# Fitting an antibody to a millet trypsin inhibitor

The surface this antibody covers is a patch of short strands and loops, with an exposed backbone edge, a lysine, several hydrophobic side chains and a scattering of other charges. It belongs to the Bowman-Birk type major trypsin inhibitor of Setaria italica. Every binding outcome here is computed from predicted structures, and nothing is measured.

Target: SGERPWKCCDLQTCTKSIPAFCRCRDLLEQCSDACKECGKVRDSDPPRYICQDVYRGIPAPMCHEHQ

Starting antibody Fv: VH: QVQLVESGGGVVRPGRSLRLSCAASGFTVRFSEMNWVRQAPGKGLEWVAYIVGSGDLTYYRDSVKGRFTISRDDSKNTLYLQMNSLRTEDTAVYYCARDTKAKYIGRIAFEAMGVWGLGTTVTVSS VL: DIVMTQSPLSLSVTPGEPASISCRSSQSLVIYFGLNALDWYLQKPGHSPQLLIYLASFRASGVPDRFSGSGSGTEYTLKISRVEAEDVGVYYCMQGNDHNITFGQGTKLEIK

Predicted structure:
């Protein structure tokens, strides 16, 4: 598996396969350097972004734990 | 509203080609996992092909590998199935289907084929 | 390929009575977090398939609670607690555990 374009993700969508293909739908102030396809959210002010990469591997942990 | 509409089916002889289209509305095909599923007359469902969203990752059932190509055109928001070297056993109704979010488990939503088109019929006969 | 085997292949049920459909996989369908990569679909006569149950036991949006799914590993069951006329059609299990998706043969449910 390669480096995840997000170290964590609160709103993660994955295929139910092994390995999984996962997307992160978190709204970001900026995408990480590992993100290859950073998309600006339409009509966002201030600008917000979604990393649109598809990650293959083990699903990421949450950024904001728990409960 | 989310909708999928297939087209491009028809009657062709073995060895010929057809291209199926699946026009999507209400969501962006580029960012979805998309499937083609077929159903031969009087038979059950058979998965054909799968494309992972923004990657160039595609998967096919063994019996169509090398003959069929799944693809998409982002400018038209349309999924395609190019079917070459058609055989009589490819005769079926072809559905396109979108994986949609099913349930969050600890903030992870796992996908299932939640949206289906109406299908387009392909008949391969001599 | 993971082989999905349904039983029975045909089922005739009096309205108001329960129904049970089995699905067996040739390999375990367990994925991350102990979840089961097994979905159930219903195809009503003349219609496209529709999702009923995902991850073995979770109902899709809009699916009545008389439908329930259970099972783990290689053996799964779809139950309908009280069959209604609108439940007529063909039920398919489907595995998504690897990238080579497969369906069961289908179980035709009829009223009577």

HC and LC mark the antibody's heavy and light chains, each numbered sequentially. At the start, CDR-H3 pairs with the backbone of target Gln12 and Cys14, while the light chain gathers around target Lys16 and Ile18. Each variant is made from, and compared with, the baseline, meaning the best design so far.

1. HC Ile108→Val shortens a CDR-H3 side chain that rests against target Gln12 and Cys14. The replacement is predicted to be neutral, and the baseline stays. Valine touches the same two residues, so isoleucine's extra carbon appears to add little.

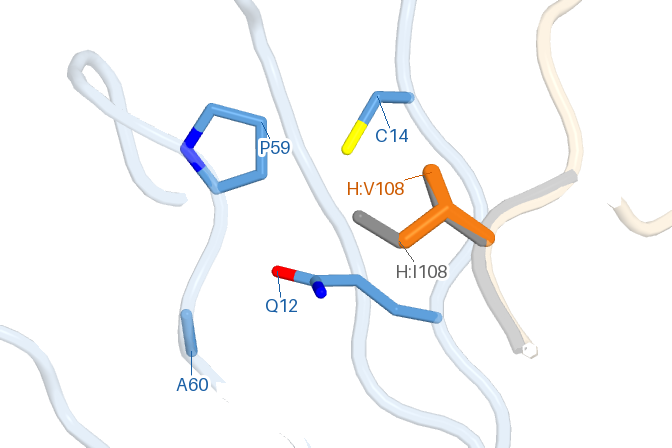
HC Ile108→Val near target Gln12 and Cys14, with the old side chain gray, the new one orange and the target's residues blue. Dashes in these pictures mark polar contacts in a single prediction; the text follows the consensus of the predictions, so the two can differ.

2. HC Ile108→Thr puts a hydroxyl at the same spot, beside target Gln12 and Cys14. The modelled interaction gets slightly stronger, and threonine joins the baseline. It keeps both contacts and adds a hydrogen bond to target Gln12. Since the similarly shaped valine is neutral, the hydroxyl is the likely source of the gain.

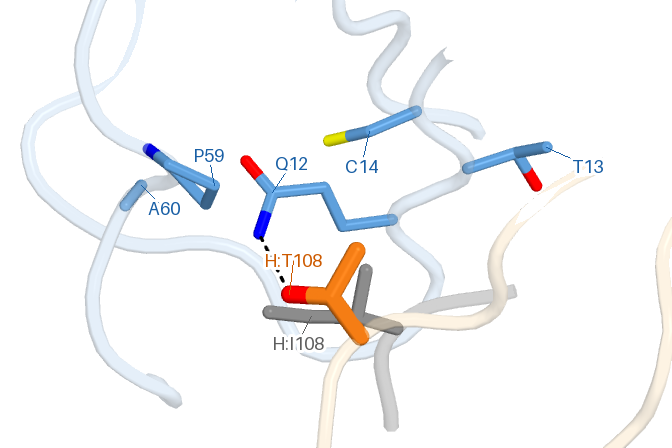
HC Ile108→Thr with target Gln12, Thr13 and Cys14.

3. HC Ala102→Gly removes a methyl group from a CDR-H3 residue with no lasting target contact. This is predicted to strengthen binding greatly and is carried forward. Glycine makes no steady contact either, but HC Arg107 gains a salt bridge to target Asp10 and a hydrogen bond to the backbone of target His64. Glycine's flexibility may let the loop settle more favorably.

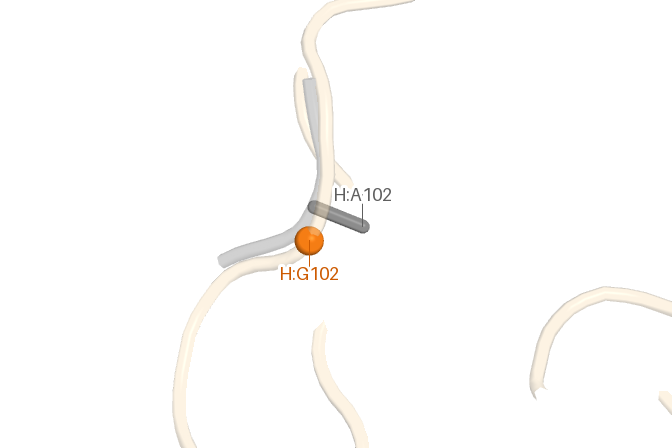
HC Ala102→Gly, with no target residue near enough to show.

4. HC Ser32→Gln, LC Ile31→Met and LC Tyr32→Ile alter CDR-H1 and CDR-L1. The serine grazes target Arg23, and the isoleucine lies against target Lys16 and Ile18. The tyrosine contacts target Ile18, Ala20, Ile58 and Pro59, and hydrogen-bonds to the Ala20 backbone. Predicted binding weakens sharply, so the baseline stands. The antibody can no longer be placed reliably on the target. Losing the well-connected tyrosine is a plausible cause, though the three effects cannot be separated.

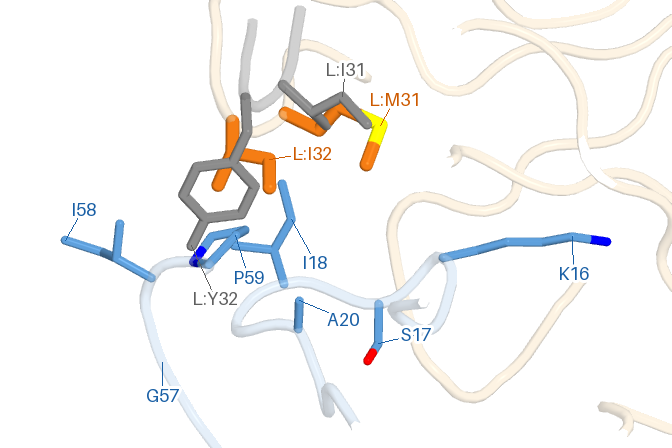
LC Tyr32→Ile and LC Ile31→Met among target Lys16, Ile18, Ala20, Ile58 and Pro59.

5. HC Glu111→Gln, LC Tyr32→Leu and LC Asn97→Leu change that same tyrosine and two residues bonded to the target's backbone. The CDR-H3 glutamate touches target Thr13 and pairs with Cys14, while the CDR-L3 asparagine pairs with target Ile18. The combination is predicted to be strongly deleterious and is dropped. No dependable arrangement of the complex emerges. Suspicion again falls on the missing tyrosine, without proof.

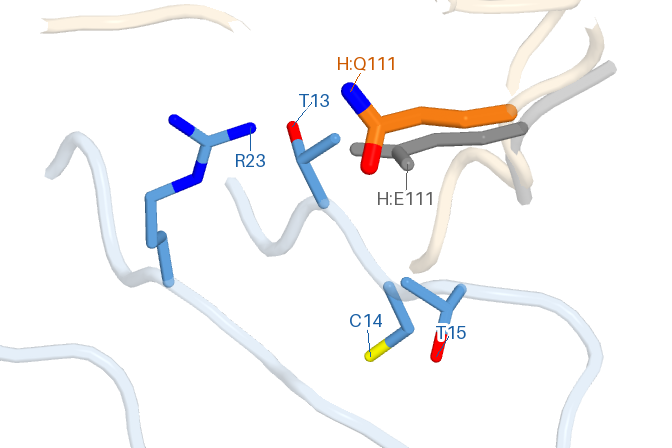
HC Glu111→Gln beside target Thr13, Cys14, Thr15 and Arg23.

6. LC Asn97→Leu now comes alone, at the position whose backbone bonds to target Ile18. The modelled interaction gets much weaker, leaving the baseline unchanged. Leucine keeps that bond and adds packing against Ile18, but HC Arg107 loses its links to target Asp10 and His64. The local contacts do not explain the result; a shift across the interface might.

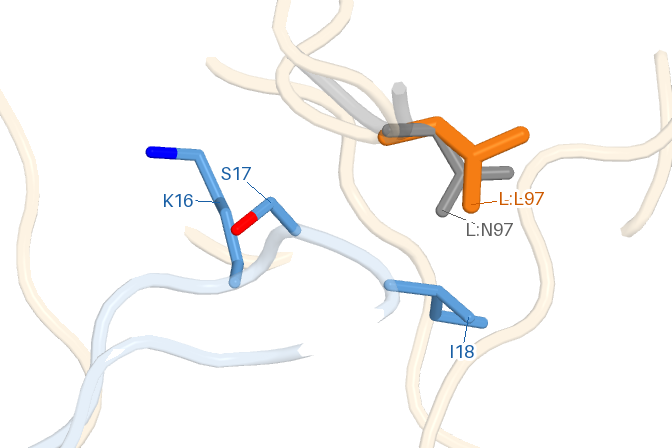
LC Asn97→Leu next to target Lys16, Ser17 and Ile18.

7. HC Lys101→Glu and HC Glu111→Leu, both in CDR-H3, are combined with LC Asn97→Leu. The lysine only brushes target Thr13, the glutamate lies along target Thr13 and Cys14, and the asparagine pairs with target Ile18. The set is predicted to strengthen binding, and all three enter the baseline. HC Glu101 forms a salt bridge with target Arg25, HC Leu111 nestles against target Cys14 and Thr15, and LC Leu97 meets target Ile18. Because the LC replacement fares badly alone, one or both HC replacements probably compensate, perhaps by turning repulsion near Arg25 into attraction.

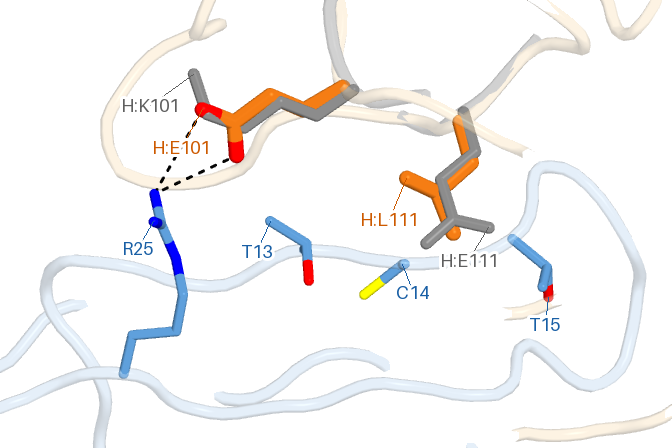
HC Glu111→Leu and HC Lys101→Glu with target Thr13, Cys14, Thr15 and Arg25.

8. LC Gly96→Ser adds a small side chain where CDR-L3 skims target Lys16 and Ser17. Predicted binding is essentially unchanged, so glycine stays. Serine remains marginal to the interface. Elsewhere, LC His99 gains a hydrogen bond to target Ser17 while HC Glu101 loses its salt bridge, and such changes may cancel.

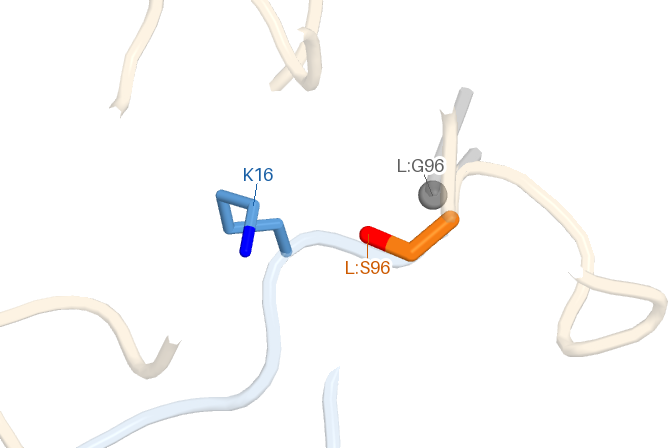
LC Gly96→Ser near target Lys16.

9. HC Tyr104→Arg replaces a CDR-H3 ring that leans on target Leu11 and hydrogen-bonds to target Arg25. It is predicted to weaken binding and is not kept. Arginine still touches Leu11 but bonds to the backbone of target Gln12 instead. A positive charge may be a poor neighbor for Arg25.

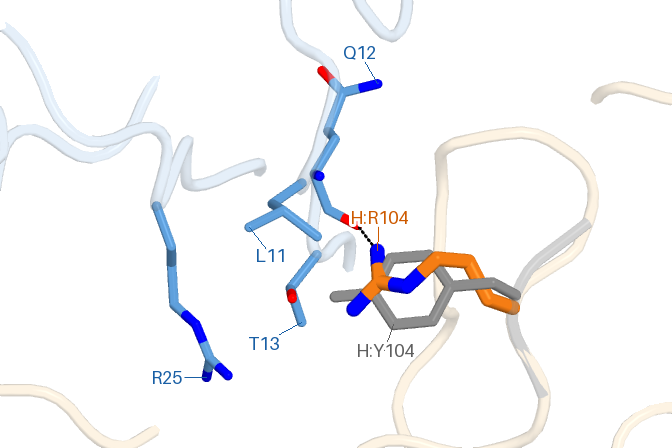
HC Tyr104→Arg with target Leu11, Gln12 and Arg25.

10. LC Ala37→Gln enlarges a small CDR-L1 residue lying against target Lys16. The modelled interaction becomes far weaker, and alanine remains. Glutamine adds a hydrogen bond to the lysine's backbone, yet HC Phe110 loses contact with that lysine and HC Leu111 with target Thr15. Crowding probably outweighs the new bond.

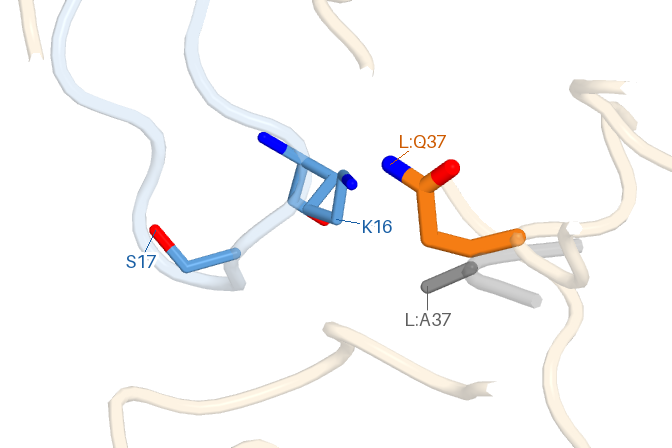
LC Ala37→Gln beside target Lys16 and Ser17.

11. HC Phe31→Trp and LC Phe33→Val change two rings. The first, in CDR-H1, contacts target Gln52 and bonds through its backbone to target Arg23; the second, in CDR-L1, just reaches target Pro59. The pair is predicted to be deleterious and is set aside. Tryptophan adds contact with target Glu37, valine has no steady partner, and the HC Glu101 salt bridge disappears. Either replacement could be responsible.

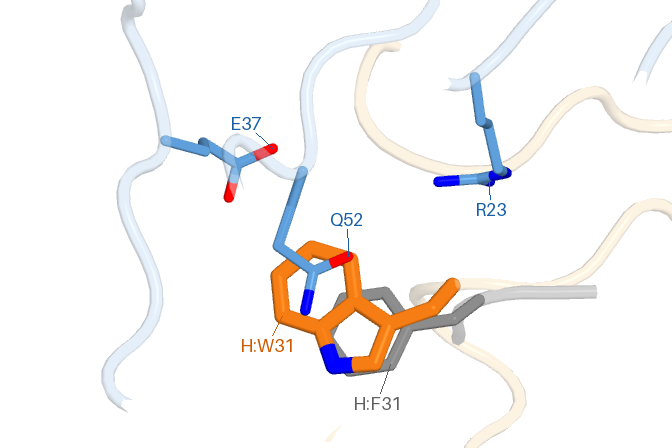
HC Phe31→Trp among target Arg23, Glu37 and Gln52.

12. HC Phe31→Tyr, HC Tyr104→Gln and HC Arg107→Tyr come together. The phenylalanine touches target Gln52, the tyrosine engages target Leu11 and Arg25, and the arginine links to target Asp10 and His64 while resting on Met62. Predicted binding falls steeply, and the baseline holds. HC Tyr31 gains a hydrogen bond to target Glu37, but HC Gln104 hardly reaches the target. HC Tyr107 packs broadly yet cannot form the salt bridge. The CDR-H3 losses seem the likelier cause.

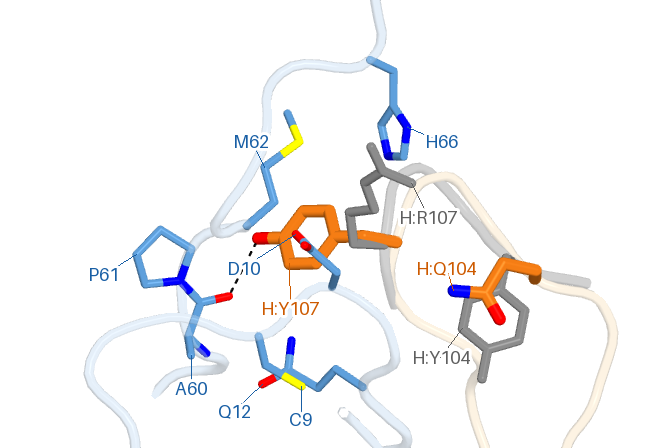
HC Arg107→Tyr and HC Tyr104→Gln with target Asp10, Gln12, Ala60, Pro61 and Met62.

13. HC Phe110→Tyr modifies a CDR-H3 ring lying against target Cys14 and Lys16, while LC Phe33→Met changes the one grazing target Pro59. The modelled interaction is about as strong as before, and neither is adopted. Tyrosine preserves both contacts and methionine makes no lasting one, suggesting room for a hydroxyl and little reliance on the LC ring.

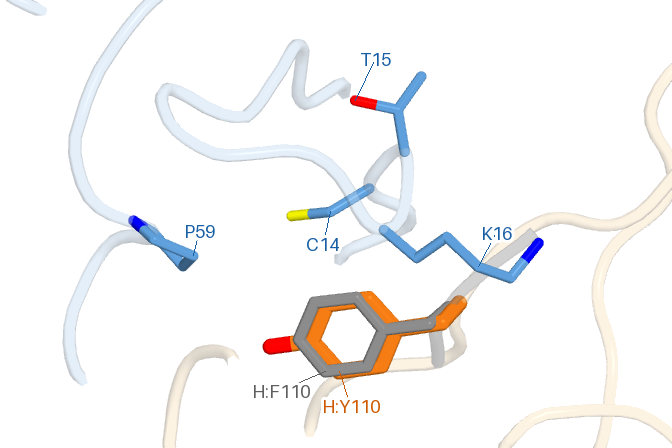
HC Phe110→Tyr near target Cys14, Thr15, Lys16 and Pro59.

14. HC Val52→Ile, HC Glu101→Asp and LC Ile31→Leu each keep their chemical class. The CDR-H2 valine touches target Phe21 and Val54, the glutamate bridges to target Arg25, and the isoleucine contacts target Lys16 and Ile18. Together they are predicted to weaken binding, so none is kept. Aspartate retains the bridge, HC Ile52 loses Val54, and LC Leu31 trades Ile18 for target Ser17. LC Ala37 and LC Asp39 also stop packing against target Lys16, so a looser fit there may contribute.

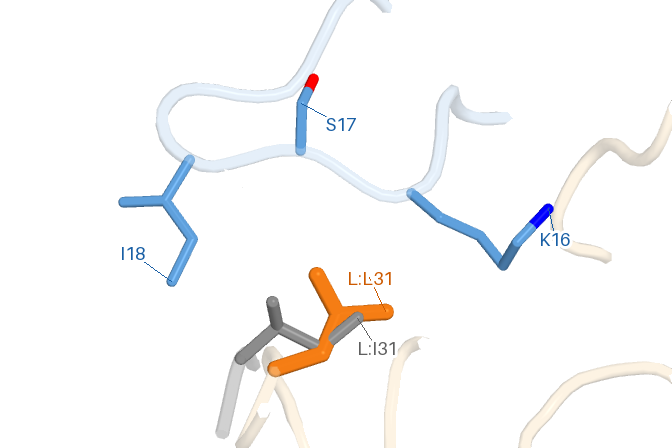
LC Ile31→Leu beside target Lys16, Ser17 and Ile18.

15. HC Val52→Leu changes the residue touching target Phe21 and Val54, and HC Gly106→Arg fills a CDR-H3 position with no steady contact. The pair is predicted to be slightly beneficial and becomes the baseline. Leucine stays on Phe21, HC Leu57 takes over Val54, and arginine brushes target Met62, though the HC Glu101 salt bridge is lost. The contacts offer no clear explanation, and neither replacement can be credited alone.

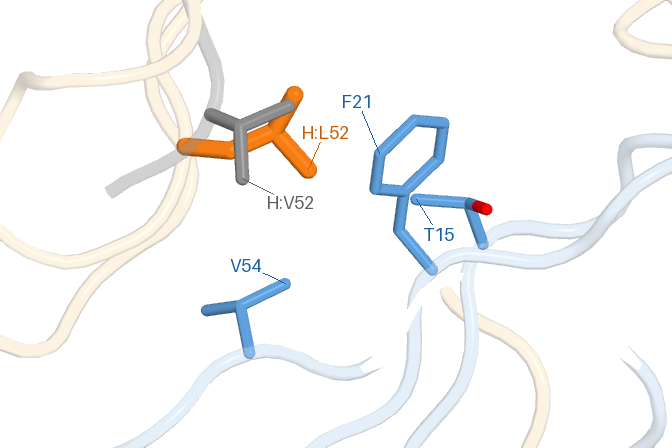
HC Val52→Leu with target Thr15, Phe21 and Val54.

Variant 15 is the best design overall, with far stronger predicted binding than the start. It carries HC Leu52, Glu101, Gly102, Arg106, Thr108 and Leu111, plus LC Leu97.

Final antibody Fv: VH: QVQLVESGGGVVRPGRSLRLSCAASGFTVRFSEMNWVRQAPGKGLEWVAYILGSGDLTYYRDSVKGRFTISRDDSKNTLYLQMNSLRTEDTAVYYCARDTEGKYIRRTAFLAMGVWGLGTTVTVSS VL: DIVMTQSPLSLSVTPGEPASISCRSSQSLVIYFGLNALDWYLQKPGHSPQLLIYLASFRASGVPDRFSGSGSGTEYTLKISRVEAEDVGVYYCMQGLDHNITFGQGTKLEIK

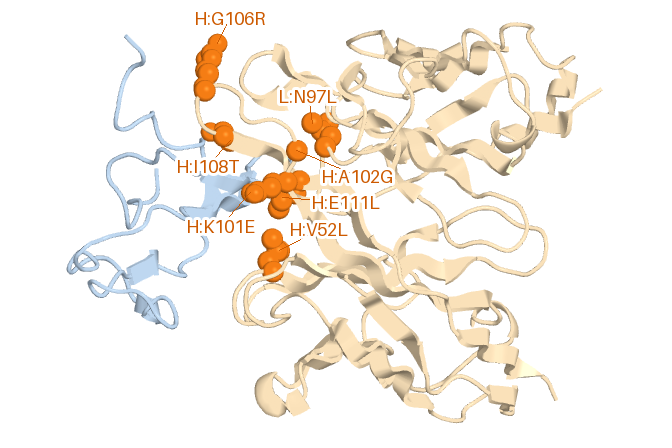
The final complex, with the target pale blue, the antibody pale orange and side chains that differ from the start as orange spheres.

Against this target, the predictions favor a CDR-H3 whose backbone pairs with target Gln12 and Cys14 through HC positions 107, 109 and 111. They support glycine at HC 102, arginine at HC 107 facing target Asp10, aromatic rings at HC 104 and 110, and, modestly, threonine at HC 108. Glutamate at HC 101 and leucine at HC 111 are favored in combination, although the bridge to target Arg25 is not essential.

Elsewhere, the favored design covers target Phe21 with HC Leu52, Leu57 and Tyr59, and sets LC Tyr32 against the hydrophobic patch around target Ile18. It also matches charges: LC Asp39 with target Lys16, HC Glu33 with target Arg23, and HC Arg30 with target Glu37. The predictions argue against glutamine's bulk at LC 37, arginine at HC 104, leucine at LC 97 without its HC partners and, less certainly, aliphatic substitutes for LC Tyr32. A new contact counts for little if it unsettles those already in place.